Scientist: The target, a PLAT domain-containing protein from Mariniradius, has a methionine in a loop rich in glutamates, and a 67-residue minibinder rests against it.

The target sequence is MLVLALFSCKRPANEQLQSETEVAKEDTTAFSLDSFTEFPEEVMGCSCYFGLDSAAFAQGQYEFVSDFGETAFVSINGEITKFTRVSREEVDSVTTKSRYENLDFWLSIQLIDGRALDYEVSRMTGKMTLGNKSGKEISVDLFGVCGC

The starting binder is MKSSEKRKYLVRFYLYDRKNGKERLVSRRRYSLNDEKLEKFYKKYGGFYRYRGSPNKYYFFEIELEQ

Predicted structure:
């Protein structure tokens, strides 16, 4: 370890830290969870995709779209926004809970597998909660499928 | 040169069963893609790809310009 590491301390990031702290504290306290109709270009194969109910789903109106990996998308303030899965728990043989996060928001999703309706298609119902770091939350019901 | 303008596409995904020669529509999805992204889509997903859990079933897709 060289003496040069000690000189890092003489350039305090106080202005940078204050600036970053202020940016972090400027988090939006109001936001909307919106429906969207177009799949993210990142989701081309197998997907879980859900609307608010069967009618919305049948019309191609979605609240949540994910790949079979770690990536999910919802629309916040009209903008499709990417999330990464941070945990998944199998509550029972038909029920899972998953949590997704990005820098500003988190998603909590509980899904119930309603049965295979068709070849490689599982009908899903559930509930999704979107929250930010200021403690605001929005919850919606989910209806759709996981399949290819 | 490829256009950076996004256009709207309807993509139909089918499941093909080699044993009976039948295909079935399984999903319809809408995308907004420019030419570069459409080309990448074809390179990644063009042609048949294997259905998980069966060696005789394959997915394929068709892309239609919607607007």
């Amino acid at each position: 370890m060289l003496v040069l590491a000690l000189f890092s301390c003489k350039r305090p990031a106080n202005e940078q830290l204050q600036s970053e702290t202020e940016v972090a504290k400027e988090d939006t306290t109001a936001f909307s969870l919106d429906s969207f109709t177009e799949f993210p270009e990142e989701v081309m194969g197998c997907s879980c995709y859900f609307g608010l109910d069967s009618a919305a789903f049948a019309q191609g109106q979605y609240e949540f779209v994910s790949d079979f990996g770690e990536t999910a998308f919802v629309s916040i303030n009209g903008e499709i926004t990417k999330f990464t899965r941070v945990s998944r728990e199998e509550v029972d043989s038909v029920t899972t809970k998953s949590r997704y996060e990005n820098l500003d928001f988190w998603l909590s999703i509980q899904l119930i597998d309603g049965r295979a309706l068709d070849y490689e298609v599982s009908r899903m119902t559930g509930k999704m909660t979107l929250g930010n770091k200021s403690g605001k939350e929005i919850s919606v019901d989910l209806f759709g499928v996981c399949g290819c | 040169m490829k256009s950076s303008e996004k256009r709207k596409y309807l993509v139909r995904f089918y499941l093909y069963d080699r044993k009976n020669g039948k295909e079935r529509l399984v999903s319809r999805r809408r995308y907004s893609l420019n030419d570069e992204k459409l080309e990448k889509f074809y390179k990644k997903y063009g042609g048949f790809y294997r259905y998980r859990g069966s060696p005789n079933k394959y997915y394929f897709f068709e892309i239609e310009l919607e607007q």

What holds them together?

Colleague: The binder's second strand runs along the target loop from E38 to G45, with Y31 lying across F39, P40, E41, V43 and M44. Its helix also covers M44, while other residues reach the target's D118, Y119 and C148. All structures and binding changes here come from computation, with no measurement to confirm them. Each mutant is compared with the template, the best design so far.

Scientist: Take S27→T with S32→E. The binder's S27 grazes the target's Y49, and S32 hydrogen-bonds to E38.

Colleague: Computed binding goes down. T27 still only grazes Y49, but E32 puts a negative charge beside the target's E38. Repulsion replacing a hydrogen bond is the likely cause, though the swaps aren't separated.

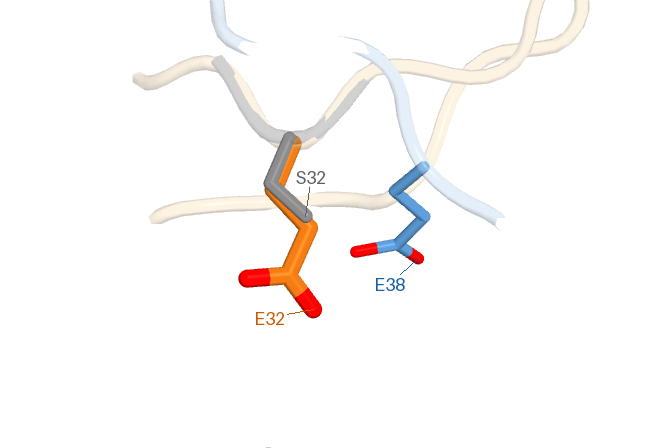
S32→E beside the target's E38, with the old binder laid onto the new pose; old side chains are gray, new ones orange and target residues blue. Only one of the repeated predictions is pictured each time, with dashes for its possible hydrogen bonds; the description keeps to bonds found in a majority of the models.

Scientist: What about R24→K with R30→K? R24 forms a salt bridge with the target's D118, while R30 lies against E38 and pairs backbones with F39.

Colleague: Predicted binding is about the same, so the template stays. K30 keeps both contacts, K24 loses the bridge, and the binder's Y45 gains a hydrogen bond to the target's G45 backbone. That bridge may be dispensable, or its loss offset.

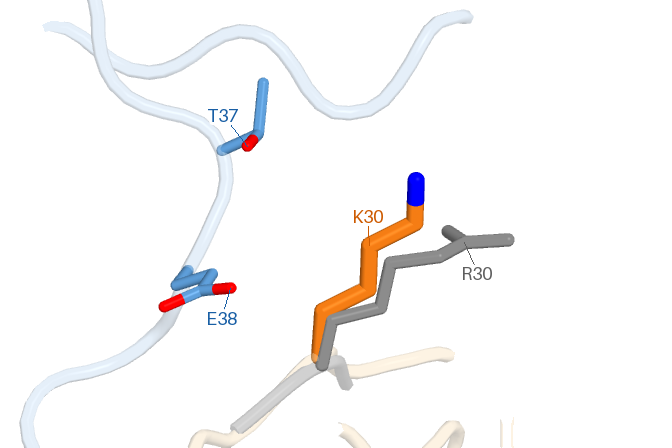
R30→K with the target's T37 and E38.

Scientist: In the binder's helix, F41 rests on the target's M44. What does F41→Y do?

Colleague: It leaves computed binding essentially unchanged. The tyrosine keeps that packing and hydrogen-bonds to the M44 backbone, and Y45 again bonds to the target's G45. Such bonds may only repay the cost of displacing water.

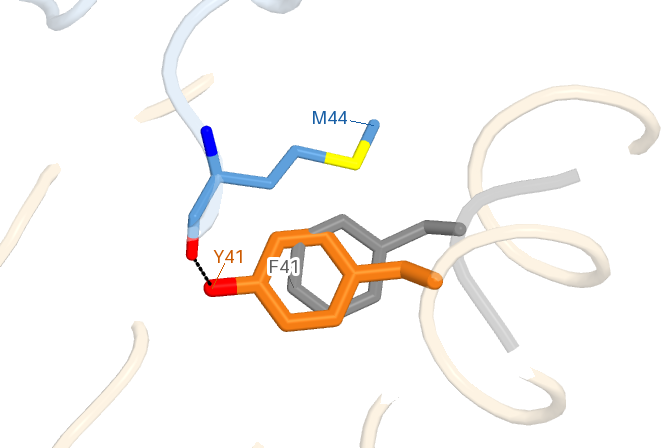
F41→Y with the target's M44.

Scientist: And R29→N with R52→H? R29, on the second strand, lies against the target's F39 and hydrogen-bonds to the backbone of M44 and G45. R52, in a loop, just brushes E120.

Colleague: Predicted binding is far weaker, and the binder has no reliable placement. I suspect position 29, since asparagine lacks arginine's reach and charge, but R52→H could contribute.

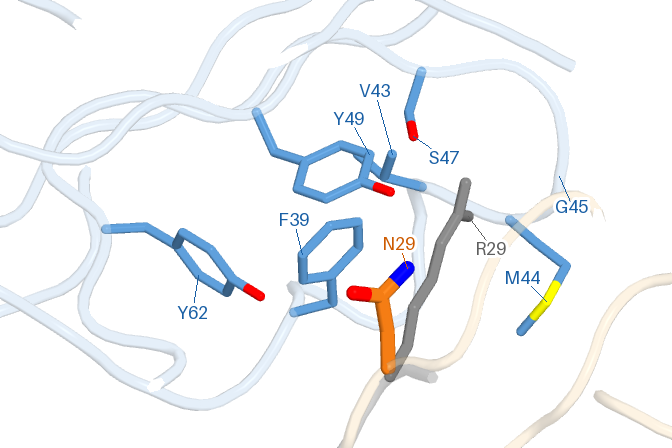
R29→N with target residues including F39, M44 and G45.

Scientist: Suppose R29→Q comes with R24→Y, changing the arginine at the target's F39 and the one bridging to D118.

Colleague: That pair is predicted to diminish binding sharply, again leaving the pose uncertain. Glutamine is longer than asparagine but still neutral. R29 is the common thread, although tyrosine at 24 also can't form a salt bridge.

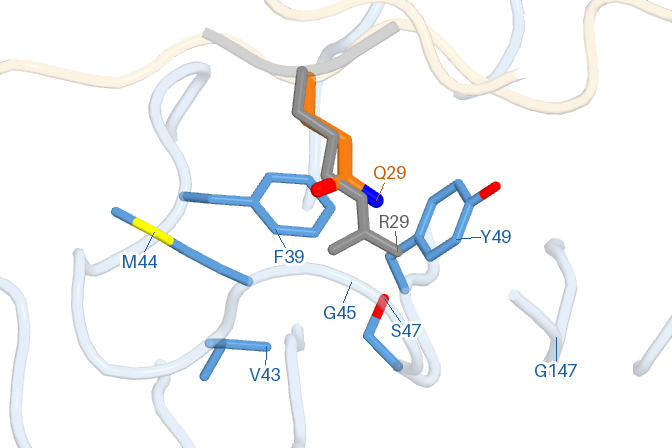
R29→Q with target residues including F39, M44 and G45.

Scientist: How about L15→R with L33→E? L15, on the first strand, has no lasting target contact, and L33 skims the target's E41 and M44.

Colleague: Computed binding goes down steeply, with no dependable pose to inspect. A glutamate would plausibly suit neither acidic E41 nor greasy M44, and charging two strand leucines might also unsettle the binder's fold.

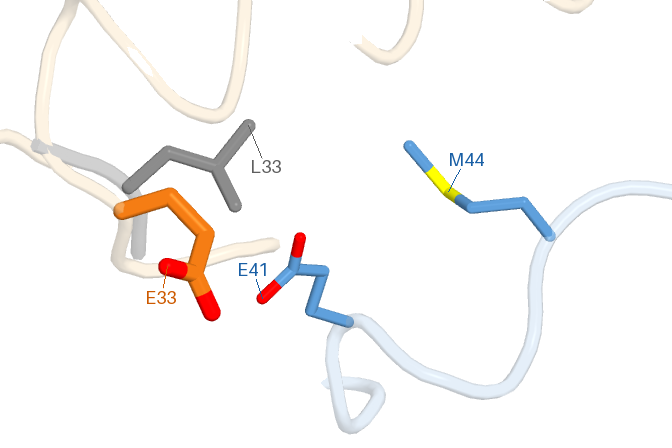
L33→E with the target's E41 and M44.

Scientist: Consider K8→E with R52→F. The binder's K8 makes a salt bridge with the target's E38, and R52 sits at the edge of E120.

Colleague: Predicted binding is much weaker, and where the binder sits is unclear. Both swaps remove positive charge near target glutamates, and E8 may actively repel E38. I can't divide the blame.

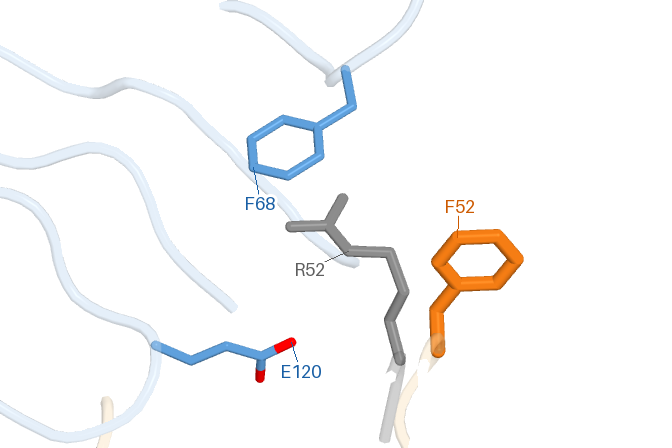
R52→F with the target's F68 and E120, the mutant laid onto the earlier pose.

Scientist: What happens with F13→Q and Y59→R? F13 hardly reaches the target's M44, and Y59, on the third strand, leans on C148.

Colleague: Computed binding goes up, and this mutant becomes the template. R59 keeps the packing and hydrogen-bonds to the backbone of Y119 and C148, while Q13 grazes C148. The binder's Y51 now also meets C148, and S54 meets Y119. A long, positive hydrogen-bond donor probably suits this acidic patch, though Q13 may share the credit.

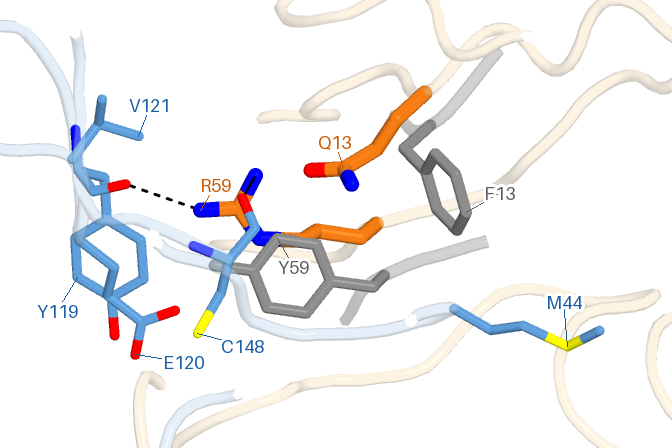
Y59→R and F13→Q with target residues including M44, Y119, E120 and C148.

Scientist: The binder's loop residue Y51 now touches the target's E120 and C148. What about Y51→N?

Colleague: Predicted binding holds about steady, and the template keeps its tyrosine. N51 settles against Y119 instead, and the binder's K6 gains a salt bridge with the target's E41. The ring seems replaceable.

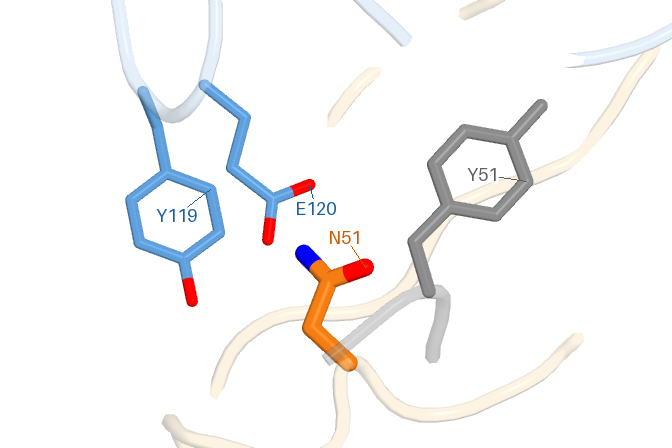
Y51→N with the target's Y119 and E120, the old binder laid onto the new pose.

Scientist: Back in the helix, Y45 lies on the target's M44. How does Y45→M fare?

Colleague: Computed binding hardly moves, so it isn't kept. The methionine covers the target's M44 and G45, and Q13 bonds to the C148 backbone. But Y31 leaves M44, Y51 leaves C148, and R52 loses a salt bridge with E120. The gains and losses may cancel.

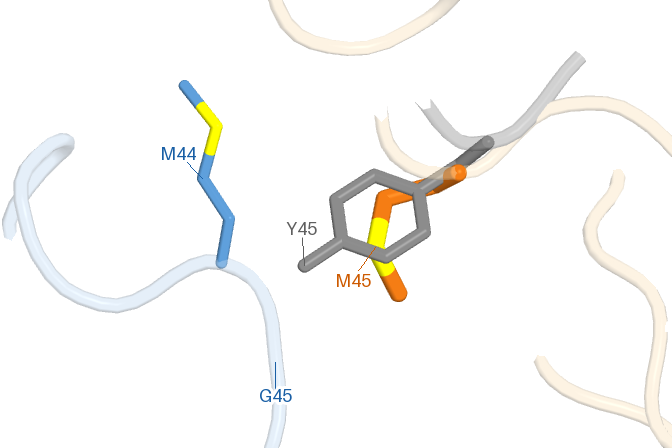
Y45→M with the target's M44 and G45.

Scientist: And F41→W, for the other helix ring resting on the target's M44?

Colleague: It is predicted to boost binding, and joins the template. Oddly, W41 only brushes M44. Q13 and Y45 gain hydrogen bonds to the target backbone at C148 and G45, while Y51 loses C148, R52 its bridge to E120, and R59 its bond to Y119. The larger ring may reseat the helix, but the contacts don't clearly explain the gain.

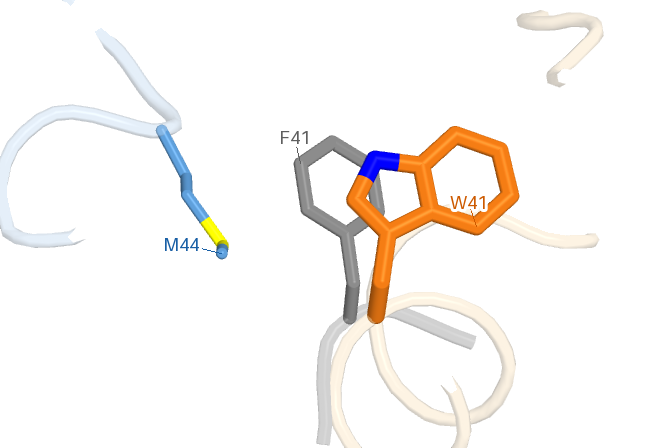
F41→W with the target's M44.

Scientist: Take L15→E with R30→L. L15 now skims the target's D118 and Y119, and R30 still lies against E38 and pairs backbones with F39.

Colleague: Computed binding goes down a long way. L30 preserves both contacts, but E15 sits near the like charge of D118. Y51 trades E120 for a bond to the Y119 backbone, Q13 loses its bond to C148, and S54 leaves Y119. Both swaps make the binder more negative, which probably clashes with this acidic surface.

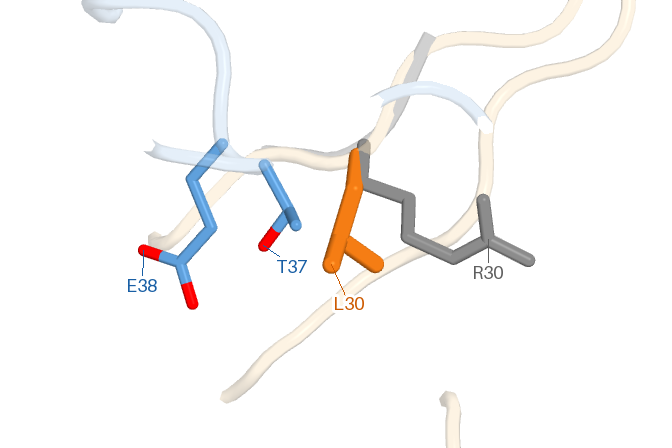
R30→L with the target's T37 and E38.

Scientist: In this template, L33 is pressed against the target's M44. What does L33→F do?

Colleague: Predicted binding is stronger, and F33 is carried forward. It contacts both M44 and E41. The broad ring likely buries more of the methionine and the glutamate's carbon stem.

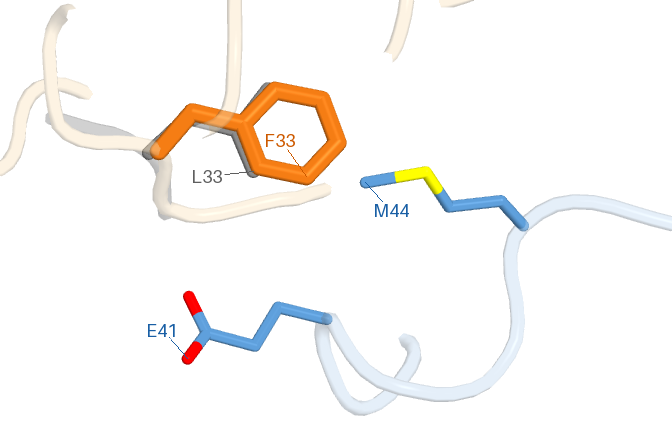
L33→F with the target's E41 and M44.

Scientist: The helix residue K37 also lies along the target's E41. What about K37→T?

Colleague: There's no real change in computed binding, so lysine stays. The threonine still touches E41 and hydrogen-bonds to it, which suggests a small polar group can serve here.

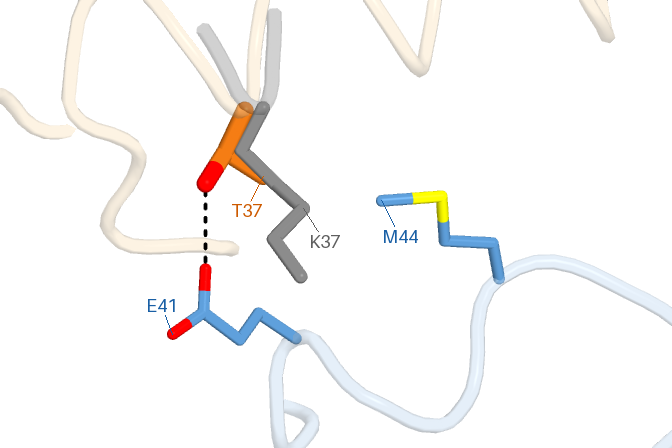
The binder's K37→T with the target's E41 and M44.

Scientist: Suppose we combine K6→V and F33→M. K6, in a loop, has a salt bridge with the target's E41, and F33 covers E41 and M44.

Colleague: Together they are predicted to diminish binding greatly. V6 makes no lasting contact, and M33 holds only M44. Losing two holds on E41 at once is the likely reason, with neither swap isolated.

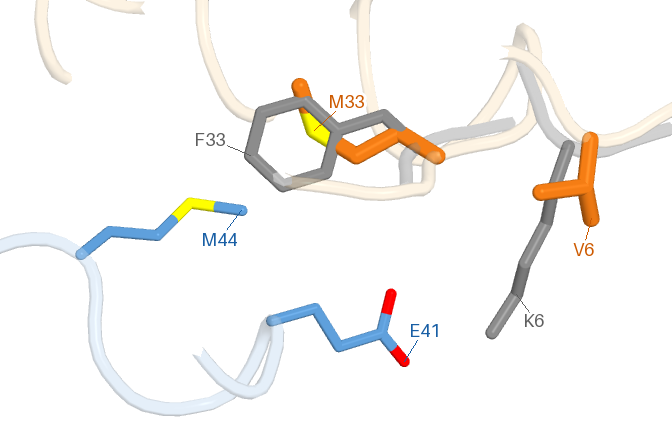
F33→M and K6→V with the target's E41 and M44.

Scientist: How about R28→K with Y45→F? R28 grazes the target's Y62. Y45 covers the target's M44 and G45 and hydrogen-bonds to the G45 backbone.

Colleague: Computed binding goes up, and both swaps enter the template. K28 still just grazes Y62, while F45 keeps the packing without the hydrogen bond. Perhaps the hydroxyl isn't worth burying, but the contacts don't explain the gain or show which swap provides it.

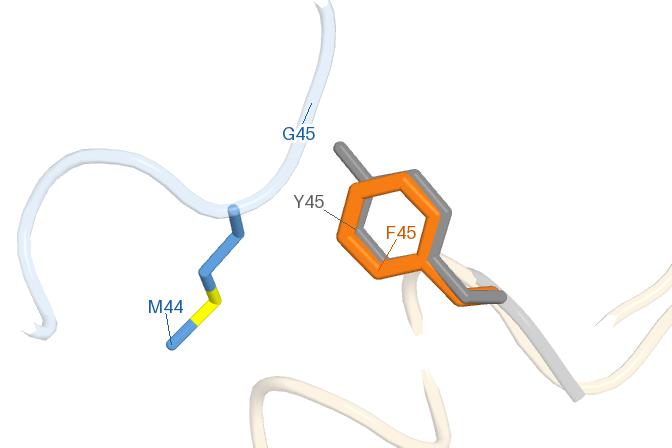
Y45→F with the target's M44 and G45.

Scientist: Consider L15→Y with R29→E. L15 now rests on the target's Y119, and R29 lies on F39 and bonds to the G45 backbone.

Colleague: Predicted binding is far weaker, and no trustworthy pose emerges. Glutamate can't donate hydrogen bonds to backbone carbonyls and would likely repel them. The bulkier Y15 may add to the loss.

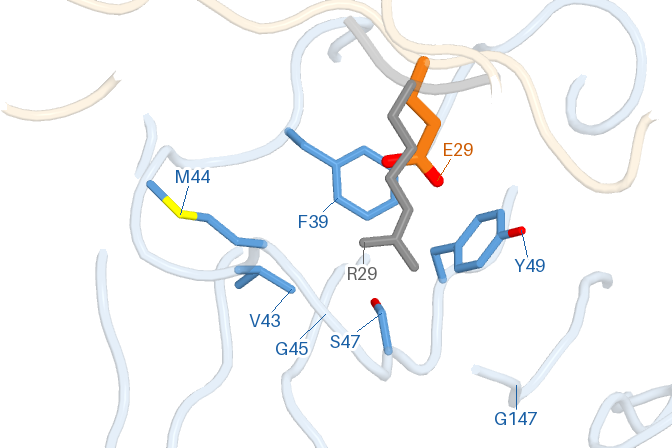
R29→E with target residues including F39 and G45, the mutant laid onto the earlier pose.

Scientist: R59 now forms a salt bridge with the target's E120. What happens with R59→L?

Colleague: Computed binding goes down. L59 finds no stable partner, and its neighbours rearrange. Y51 and R52 shift from E120 toward Y119, with Y51 also bonding to D118, and L15 leaves Y119. This lone swap suggests that arginine's charge and reach help secure this end.

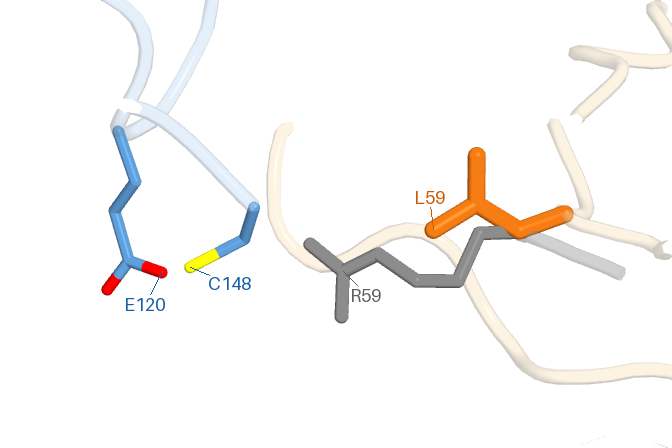
R59→L with the target's E120 and C148.

Scientist: And R29→V alone, replacing the arginine that lies on the target's F39 and bonds to G45?

Colleague: It is predicted to diminish binding severely. V29 touches F39 and Y49 but loses the hydrogen bond, and the binder shifts. S27 and K28 engage the target's Y49 and Y62, while Q13, L15 and R30 lose contacts with C148, Y119 and E38. Packing alone apparently can't replace this arginine, consistent with every other swap here.

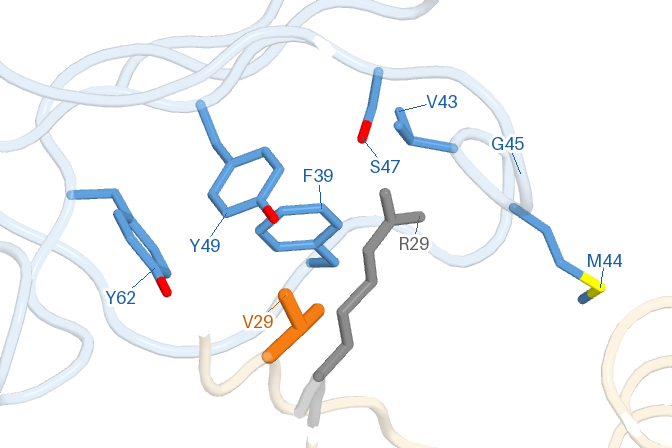
R29→V with target residues including F39, G45, Y49 and Y62.

Scientist: Which design comes out best overall?

Colleague: The template carrying F13→Q, R28→K, L33→F, F41→W, Y45→F and Y59→R. Its predicted binding is far stronger than the starting design's, and its interface is modelled with confidence.

Its sequence is MKSSEKRKYLVRQYLYDRKNGKERLVSKRRYSFNDEKLEKWYKKFGGFYRYRGSPNKYRFFEIELEQ

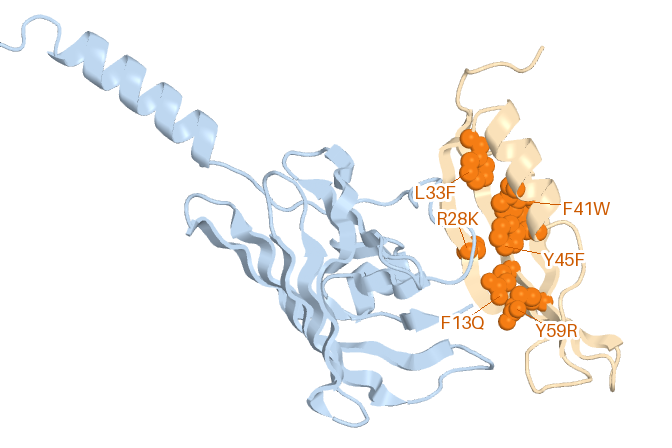
The final complex, with the target pale blue, the binder pale orange and side chains that differ from the start as orange spheres.

Scientist: So what does this target want from a binder?

Colleague: The predictions favor a strand lying along the target's E38 to G45 loop. On the binder, that means arginine at 29 to span F39 and the G45 backbone, and backbone pairing at 30. Y31 sits centrally, though it is never varied. Around the target's M44, they favor large hydrophobic rings: F33, W41 and, less certainly, F45.

They also favor positive or hydrogen-bonding partners for the target's acids, with K8 and S32 at E38, K6 at E41, and R59 at E120. Binder positions 37 and 51 tolerate smaller polar residues. Avoid replacing R29, making 59 a leucine, or adding negative charge near the target's E38, E41 and D118, though that last warning rests on paired swaps. An extra hydrogen bond alone is no guarantee of stronger predicted binding.